Engineer: This site on gacQ, a Rho GTPase-activating protein from Dictyostelium discoideum, mixes charged side chains with greasy ones across loops and helices. How does a nanobody cover the nonpolar surface without stranding charges away from water?

The target sequence is: GSLPFLFEEELPTILVQTIDYLQLFGLQTPGIFRENGSLASIQSYRSLYDNDKPVNFPPHEAHVVASLLKAYLRELKVPLCTFEHYDMFIACESIADEKVKVELLKKVIAHLPPFNRKVMKYIFSFLQKVVENSNVNKMTPDALSIVFLPTILRPQANTDLEILQFTVEDSKSTKTLMSSILLNYDEIF

The starting nanobody is: EVQLVESGGGLVQPGGSLRLSCAASGFNFANSKAIHWVRRAPGKGEELVARIYPYWGSTYYADSVKGRFTISADISKNTAYLQMNSLRVEDTAVYYCARGWDEFIGDSTYSIFDHWGQGTLVTVSS

This is the structural model for those sequences.
Amino acid sequence: GSLPFLFEEELPTILVQTIDYLQLFGLQTPGIFRENGSLASIQSYRSLYDNDKPVNFPPHEAHVVASLLKAYLRELKVPLCTFEHYDMFIACESIADEKVKVELLKKVIAHLPPFNRKVMKYIFSFLQKVVENSNVNKMTPDALSIVFLPTILRPQANTDLEILQFTVEDSKSTKTLMSSILLNYDEIF
Amino acid sequence: EVQLVESGGGLVQPGGSLRLSCAASGFNFANSKAIHWVRRAPGKGEELVARIYPYWGSTYYADSVKGRFTISADISKNTAYLQMNSLRVEDTAVYYCARGWDEFIGDSTYSIFDHWGQGTLVTVSS
């Protein structure tokens, strides 16, 4: 399951700090979540968080902070959407009737561990703001489906090559899940 | 349907220059995906040469071509370019235009390509 989240009552520090930063400095950044920040900077901040050290992000680090958020989500032992619910999320994609799809998505999300659902609600509230600024940042729900959804919804993978393969395959097969959740946020959460 | 068509390859002497073009259709460069130039030398694997995100202009270059090659894009023409200067024999390859993006996975950056052009041959020899 999502063991790191099951026993937590508060949002993880890294999640709150990265999203707070991106709400201030990232919403107008072209290609946010698609263009990676400096590898050296990402690794430096990752090390600070791993060792429980204070982290302060300077201005103009939006790509680094976005990359760090994605890395945090991708590296959870169990993804936010969990392995158990993976097939149920994928099945929602094949539903042609949007009302039926949204009803099923609401049920699937409601069956997630409570803390996972809380984190999803928090993240998707932020992603709505990213999409609201898509005229400038160019990150539509379709773009986020390609680069962000794989960080929270994935099957088990044993190698980086398998992760890449699933990222490509799932981005082609899960084209509407991101937009369905974002556009129906209030109904689903 | 997404298509990428390369042109501008040819035979050139060492020290010479060529400009490759990648004309795109079926999508708009303002869609935030990157355009890459990837090359394959005879009997060799693929090498990422350069990458541009056309809308905001961010670029990447392999160490082997830094200072000699320049990638650019003209959004109004939906075309990307690779200006290759100071060409060397080892630059001989088929050059492909590819659309995609980069992902940070584990401790490495990986390029993911969803469409490829047919390639254009560049031969650098005396």

Analyst: We can compare mutants, each built on the running best, numbering residues sequentially along each chain instead of by an antibody scheme. All structures and binding effects here are computed, not measured.

Engineer: Take N31K with S32D in CDR1. The binder's Asn31 grazes target Arg34, and its Ser32 hydrogen-bonds to that arginine. Would this mutant bind better or worse than the start?

Analyst: Worse, by prediction, and no reliable pose emerges to explain it. Aspartate beside arginine sounds attractive, but it may not reproduce serine's bonding geometry, and the added lysine may be repelled. Neither replacement can be blamed alone.

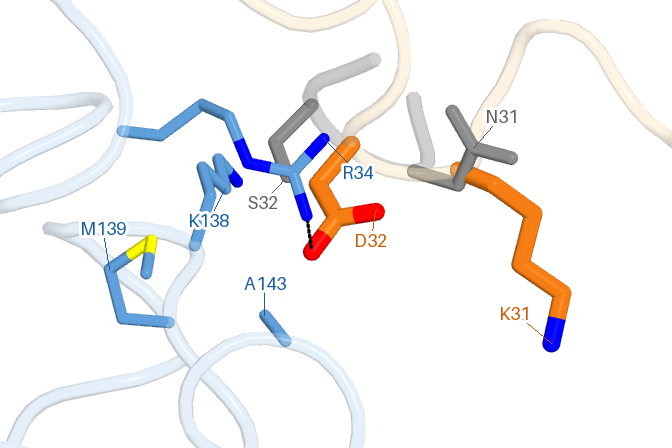
S32D and N31K near target Arg34 and Lys138, with old side chains gray, new ones orange and target residues blue. Only one of the repeated predictions is pictured each time, with dashes for its possible hydrogen bonds; a bond that most other predictions lack is treated as absent in the text.

Engineer: In CDR2, Trp56 lies against target Pro30, Gly31 and Glu35 and hydrogen-bonds to the glutamate. True or false: W56Y would cost some binding.

Analyst: True, a great deal of predicted binding is lost, and the mutant cannot be placed with confidence. Tyrosine's smaller ring probably cannot cover this loop and reach the glutamate as the indole does.

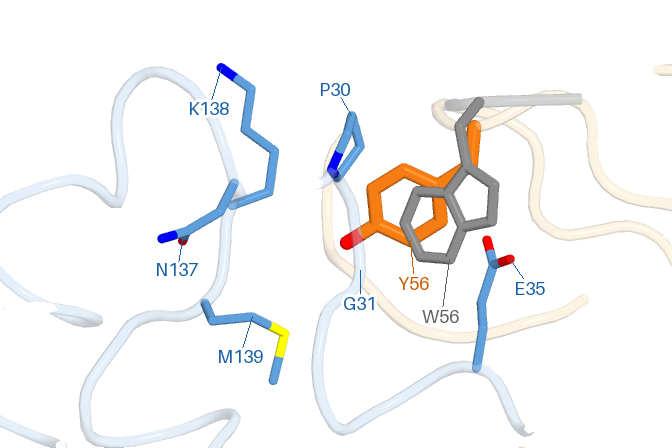
W56Y beside target Pro30, Gly31 and Glu35.

Engineer: In CDR1, Ala30 just brushes target Lys138, as Asn31 does target Arg34. How would you characterise the impact of A30E with N31D on the bound state?

Analyst: The modelled bound state is stabilised, and this becomes the running best. Glu30 still only brushes the lysine, and Asp31 has no lasting partner, so contacts don't explain the gain. Longer-range attraction to those basic residues is one possibility.

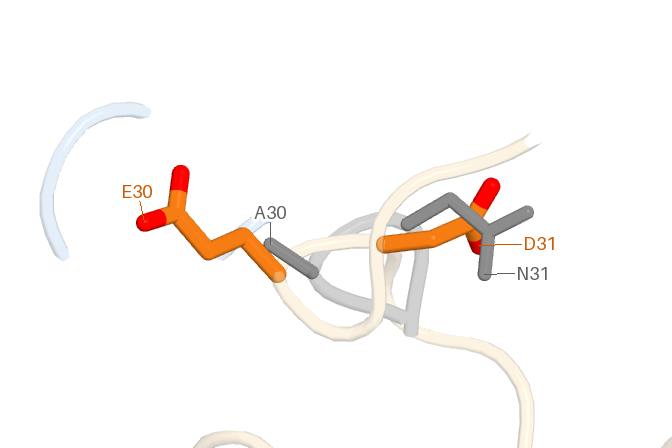
A30E and N31D, with no target residue close enough to draw.

Engineer: Now pair E30A with G106N. The binder's Glu30 skims target Lys138, while Gly106 in CDR3 hydrogen-bonds through its backbone to target Arg46. Does the pair improve binding?

Analyst: No, it is predicted to bind far worse, with no dependable pose. Asparagine may crowd the loop or disfavor a backbone shape open to glycine, though removing Glu30 could also contribute.

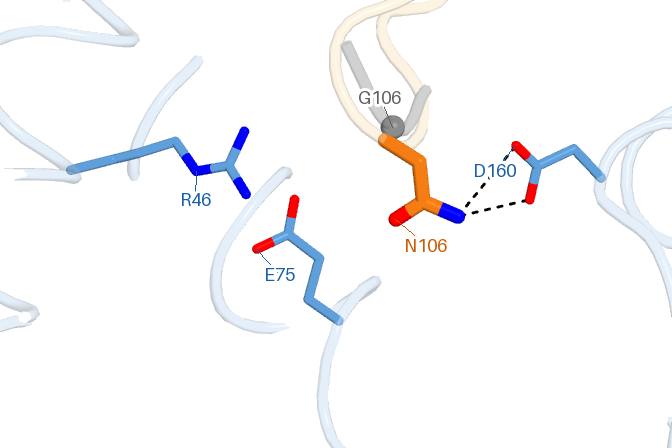
G106N with target Arg46, Glu75 and Asp160.

Engineer: In the running best, Ser32 hydrogen-bonds to target Arg34 and rests against target Lys138. Does S32R reduce the binder's hold?

Analyst: Yes, the computed hold is greatly reduced, and the binder's placement is uncertain. A long cation plausibly fits badly between two basic residues. Since the mutant carrying aspartate here also loses ground, serine's small size and neutral hydroxyl may be what matters.

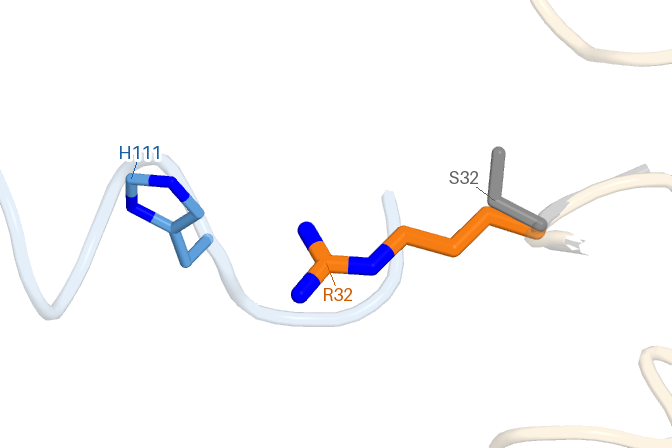
S32R, with the old binder laid onto the new pose and target His111 drawn.

Engineer: Asp107 in CDR3 makes a salt bridge with target Arg46 and a backbone hydrogen bond to target Gln43. Which direction does binding move with D107F?

Analyst: Sharply downward in the prediction, leaving no trustworthy pose. Phenylalanine removes the charge and puts a bulky nonpolar ring beside polar helix residues; either could be responsible.

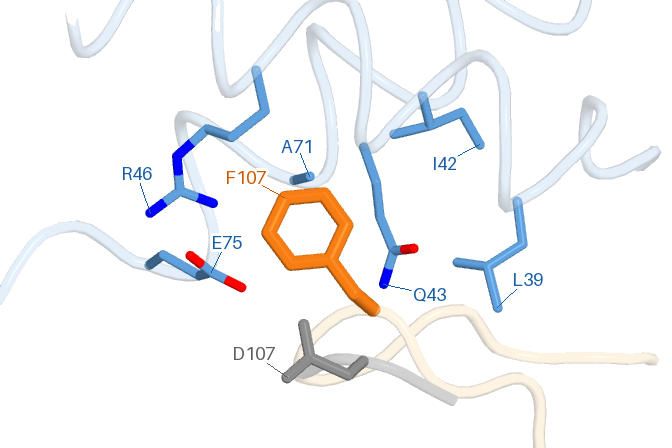
D107F among target Leu39, Ile42, Gln43 and Arg46.

Engineer: Return to the binder's Gly106 and its backbone bond to target Arg46. Would G106R alone bind better or worse than the running best?

Analyst: Far worse, as modelled, and without a convincing pose. Repulsion between the arginines may contribute, but the mutant carrying neutral asparagine also fares badly. Limited room or a need for glycine's flexibility would fit both.

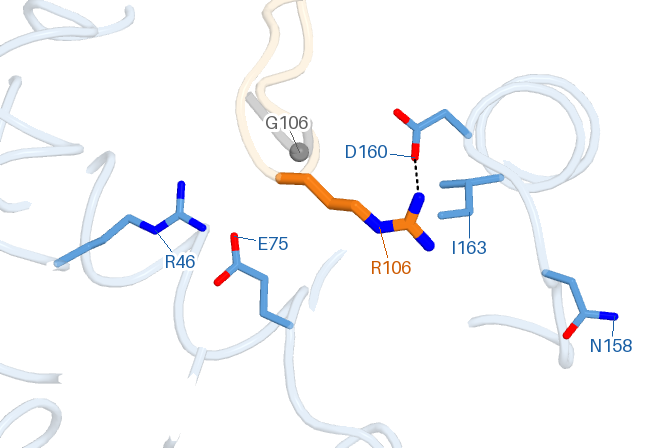
G106R near target Arg46, Glu75, Asp160 and Ile163.

Engineer: Consider W101Y with F104L in CDR3. Trp101 contacts target Arg34, Ile146 and Val147. Phe104 sits against target Leu39, Ile42, Arg46 and Ala71, with a backbone hydrogen bond to Arg74. True or false: the pair would cost binding.

Analyst: False; it gains predicted binding, and both replacements enter the running best. Tyr101 keeps the same partners, while Leu104 lies against target Asn36 and Leu39 and retains the backbone bond. The binder's Ser32 adds packing and a backbone bond to target Arg34, and its Tyr55 reaches target Pro30.

Meanwhile, binder Tyr53 leaves target Glu35, and binder Gly106 and Asp107 lose their bonds to target Arg46, so those links appear dispensable here. Smaller side chains may let the loops settle differently, but neither replacement earns separate credit.

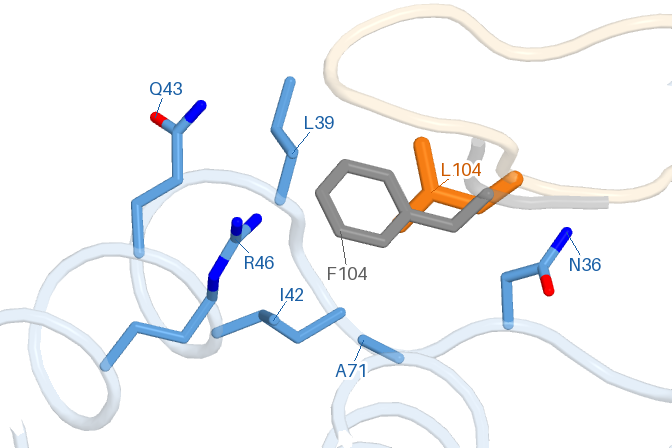
F104L with target Asn36, Leu39, Ile42 and Arg46.

Engineer: Ile105 in CDR3 nestles among target Arg74, Asp160, Ile163 and Leu164. What does I105R do to the bound state?

Analyst: It is predicted to be strongly destabilised, with no pose firm enough to read contacts from. Arginine could in principle pair with the aspartate, but this helical surface seems to need compact nonpolar packing.

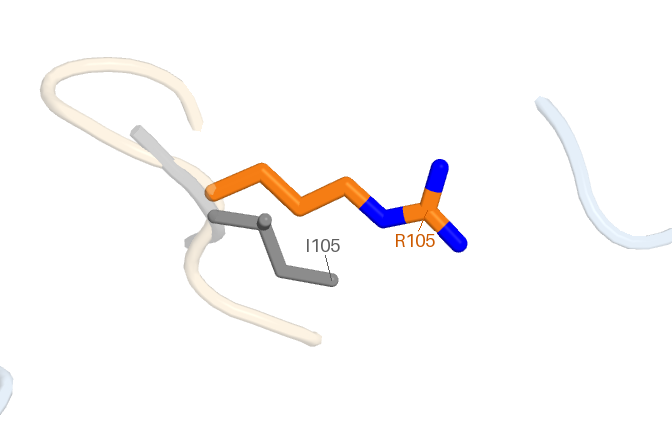
I105R, with the old binder laid onto the new pose and no target residue near enough to draw.

Engineer: Further along CDR3, Ile112 leans on target Leu164 and Val168. Does I112Y make the nanobody bind better?

Analyst: No, computed binding is far worse, and the arrangement of the complex is uncertain. Tyrosine is probably too long for this aliphatic patch, and its hydroxyl may lack a partner.

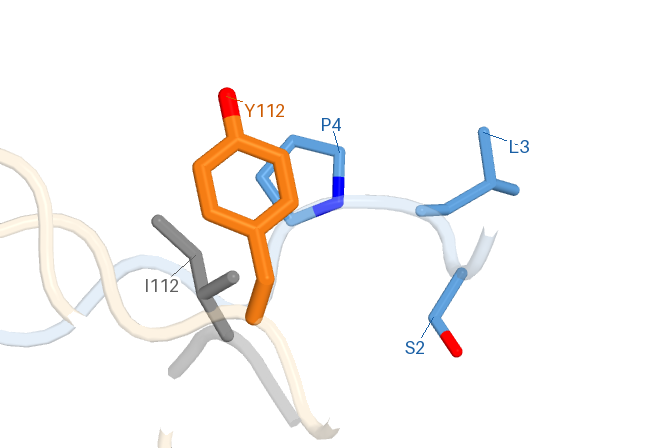
I112Y, with the old binder laid onto the new pose and target Ser2, Leu3 and Pro4 drawn.

Engineer: Lys33 in CDR1 makes only glancing contact with target Arg34. Does K33W weaken the hold?

Analyst: No, the predicted hold becomes much firmer, making this the running best. Trp33 packs against target Arg34 and Ile146. Binder Tyr55 gains a hydrogen bond to the backbone of target Val136, although binder Ser32 loses its packing on the arginine. The indole likely offers a broad face to both arginine and isoleucine while removing a repulsive charge.

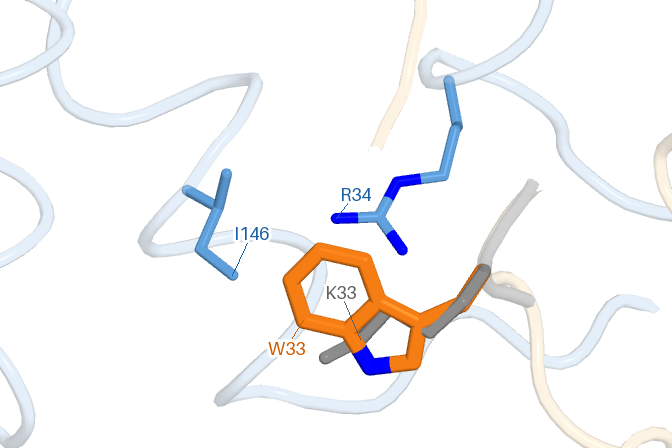
K33W beside target Arg34 and Ile146.

Engineer: Combine Y55I with I105N. Tyr55 in CDR2 touches target Pro30 and Lys138 and bonds to the Val136 backbone. Binder Ile105 still meets target Arg74, Asp160, Ile163 and Leu164. Which way does binding move?

Analyst: Steeply downward, by prediction. Ile55 keeps only the lysine contact, and Asn105 scarcely reaches target Leu164. Binder Ser32 also loses its contacts with target Lys138, and binder Leu104 leaves target Leu39. Thinner packing at both positions is the likely cause, though their shares are unknown.

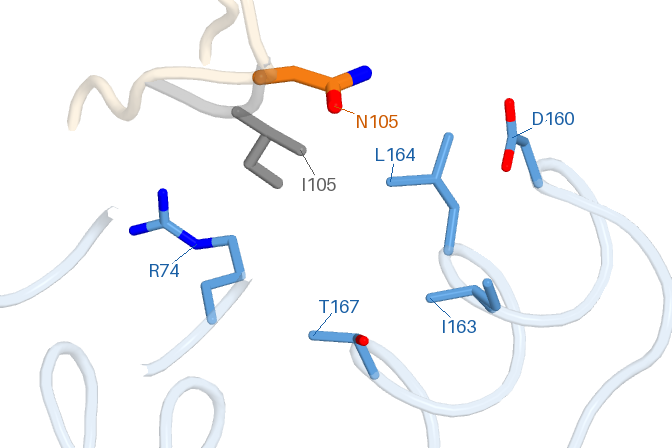
I105N among target Arg74, Asp160, Ile163 and Leu164.

Engineer: Y55Q alone replaces that same tyrosine, which links target Pro30, Val136 and Lys138. Is it better or worse than the running best?

Analyst: Expected binding is far worse. Gln55 touches only the lysine, and binder Ser32 loses its bond to that lysine's backbone. The salt bridge from binder Asp107 to target Arg46 returns without making up the loss. Tyrosine apparently supplies ring packing and a well-placed hydroxyl together, which neither glutamine nor isoleucine can.

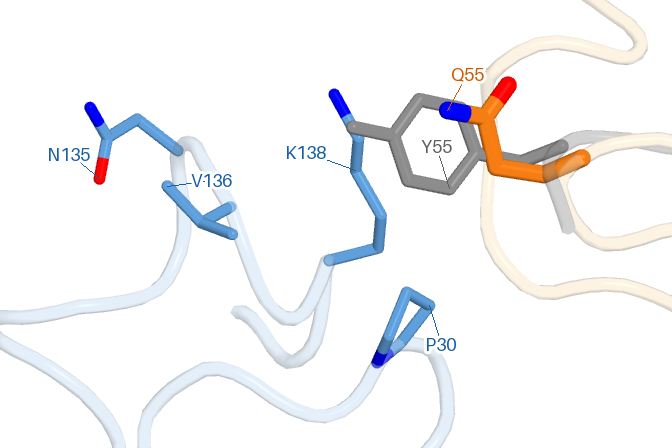
Y55Q with target Pro30, Asn135, Val136 and Lys138.

Engineer: The binder's Trp33 covers target Arg34 and Ile146. True or false: W33Q would cost binding.

Analyst: True, the predicted loss is large. Gln33 hydrogen-bonds to the arginine but misses the isoleucine. Binder Ser32 loses a bond to that arginine, and binder Tyr55 its bond to target Val136. New contacts from the binder's Tyr53, Glu103 and Leu104 don't compensate. With lysine also inferior, broad aromatic packing seems to be the advantage here.

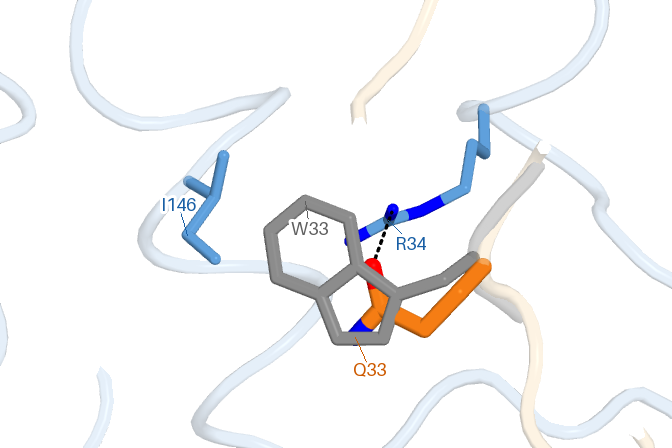
W33Q beside target Arg34 and Ile146.

Engineer: Which design ranks highest overall?

Analyst: The one carrying A30E, N31D, K33W, W101Y and F104L. It is predicted to bind far better than the start, with a confidently modelled interface.

Its sequence is: EVQLVESGGGLVQPGGSLRLSCAASGFNFEDSWAIHWVRRAPGKGEELVARIYPYWGSTYYADSVKGRFTISADISKNTAYLQMNSLRVEDTAVYYCARGYDELIGDSTYSIFDHWGQGTLVTVSS

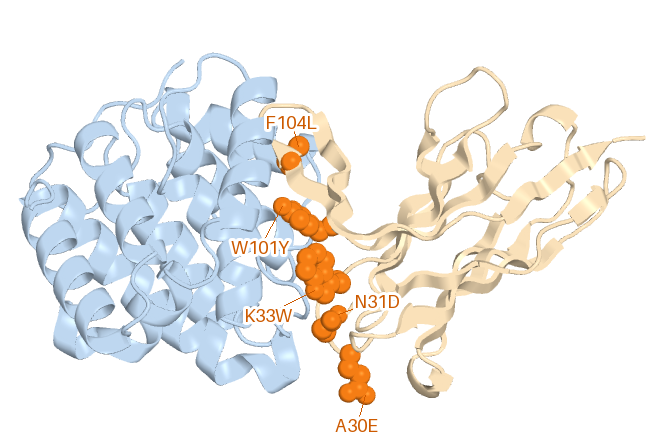
The whole final complex, with the target pale blue, the binder pale orange and side chains that differ from the start as orange spheres.

Engineer: So what does this target want from a binder?

Analyst: The predictions favor aromatics around target Arg34 and the neighboring surface: tryptophan at binder positions 33 and 56, and tyrosine at 55 and 101, with a small serine at 32. Against the helices, they favor isoleucine at 105 and 112, glycine at 106 and aspartate at 107. Binder Glu103 pairs with target Lys70 and Arg74, though no mutant tests it. The binder's Tyr101 and Leu104 are supported only as a pair, as are its acids at 30 and 31.

They disfavor arginine at binder positions 32, 105 and 106, the rings tried at 107 and 112, and smaller substitutes for the aromatics at 33, 55 and 56.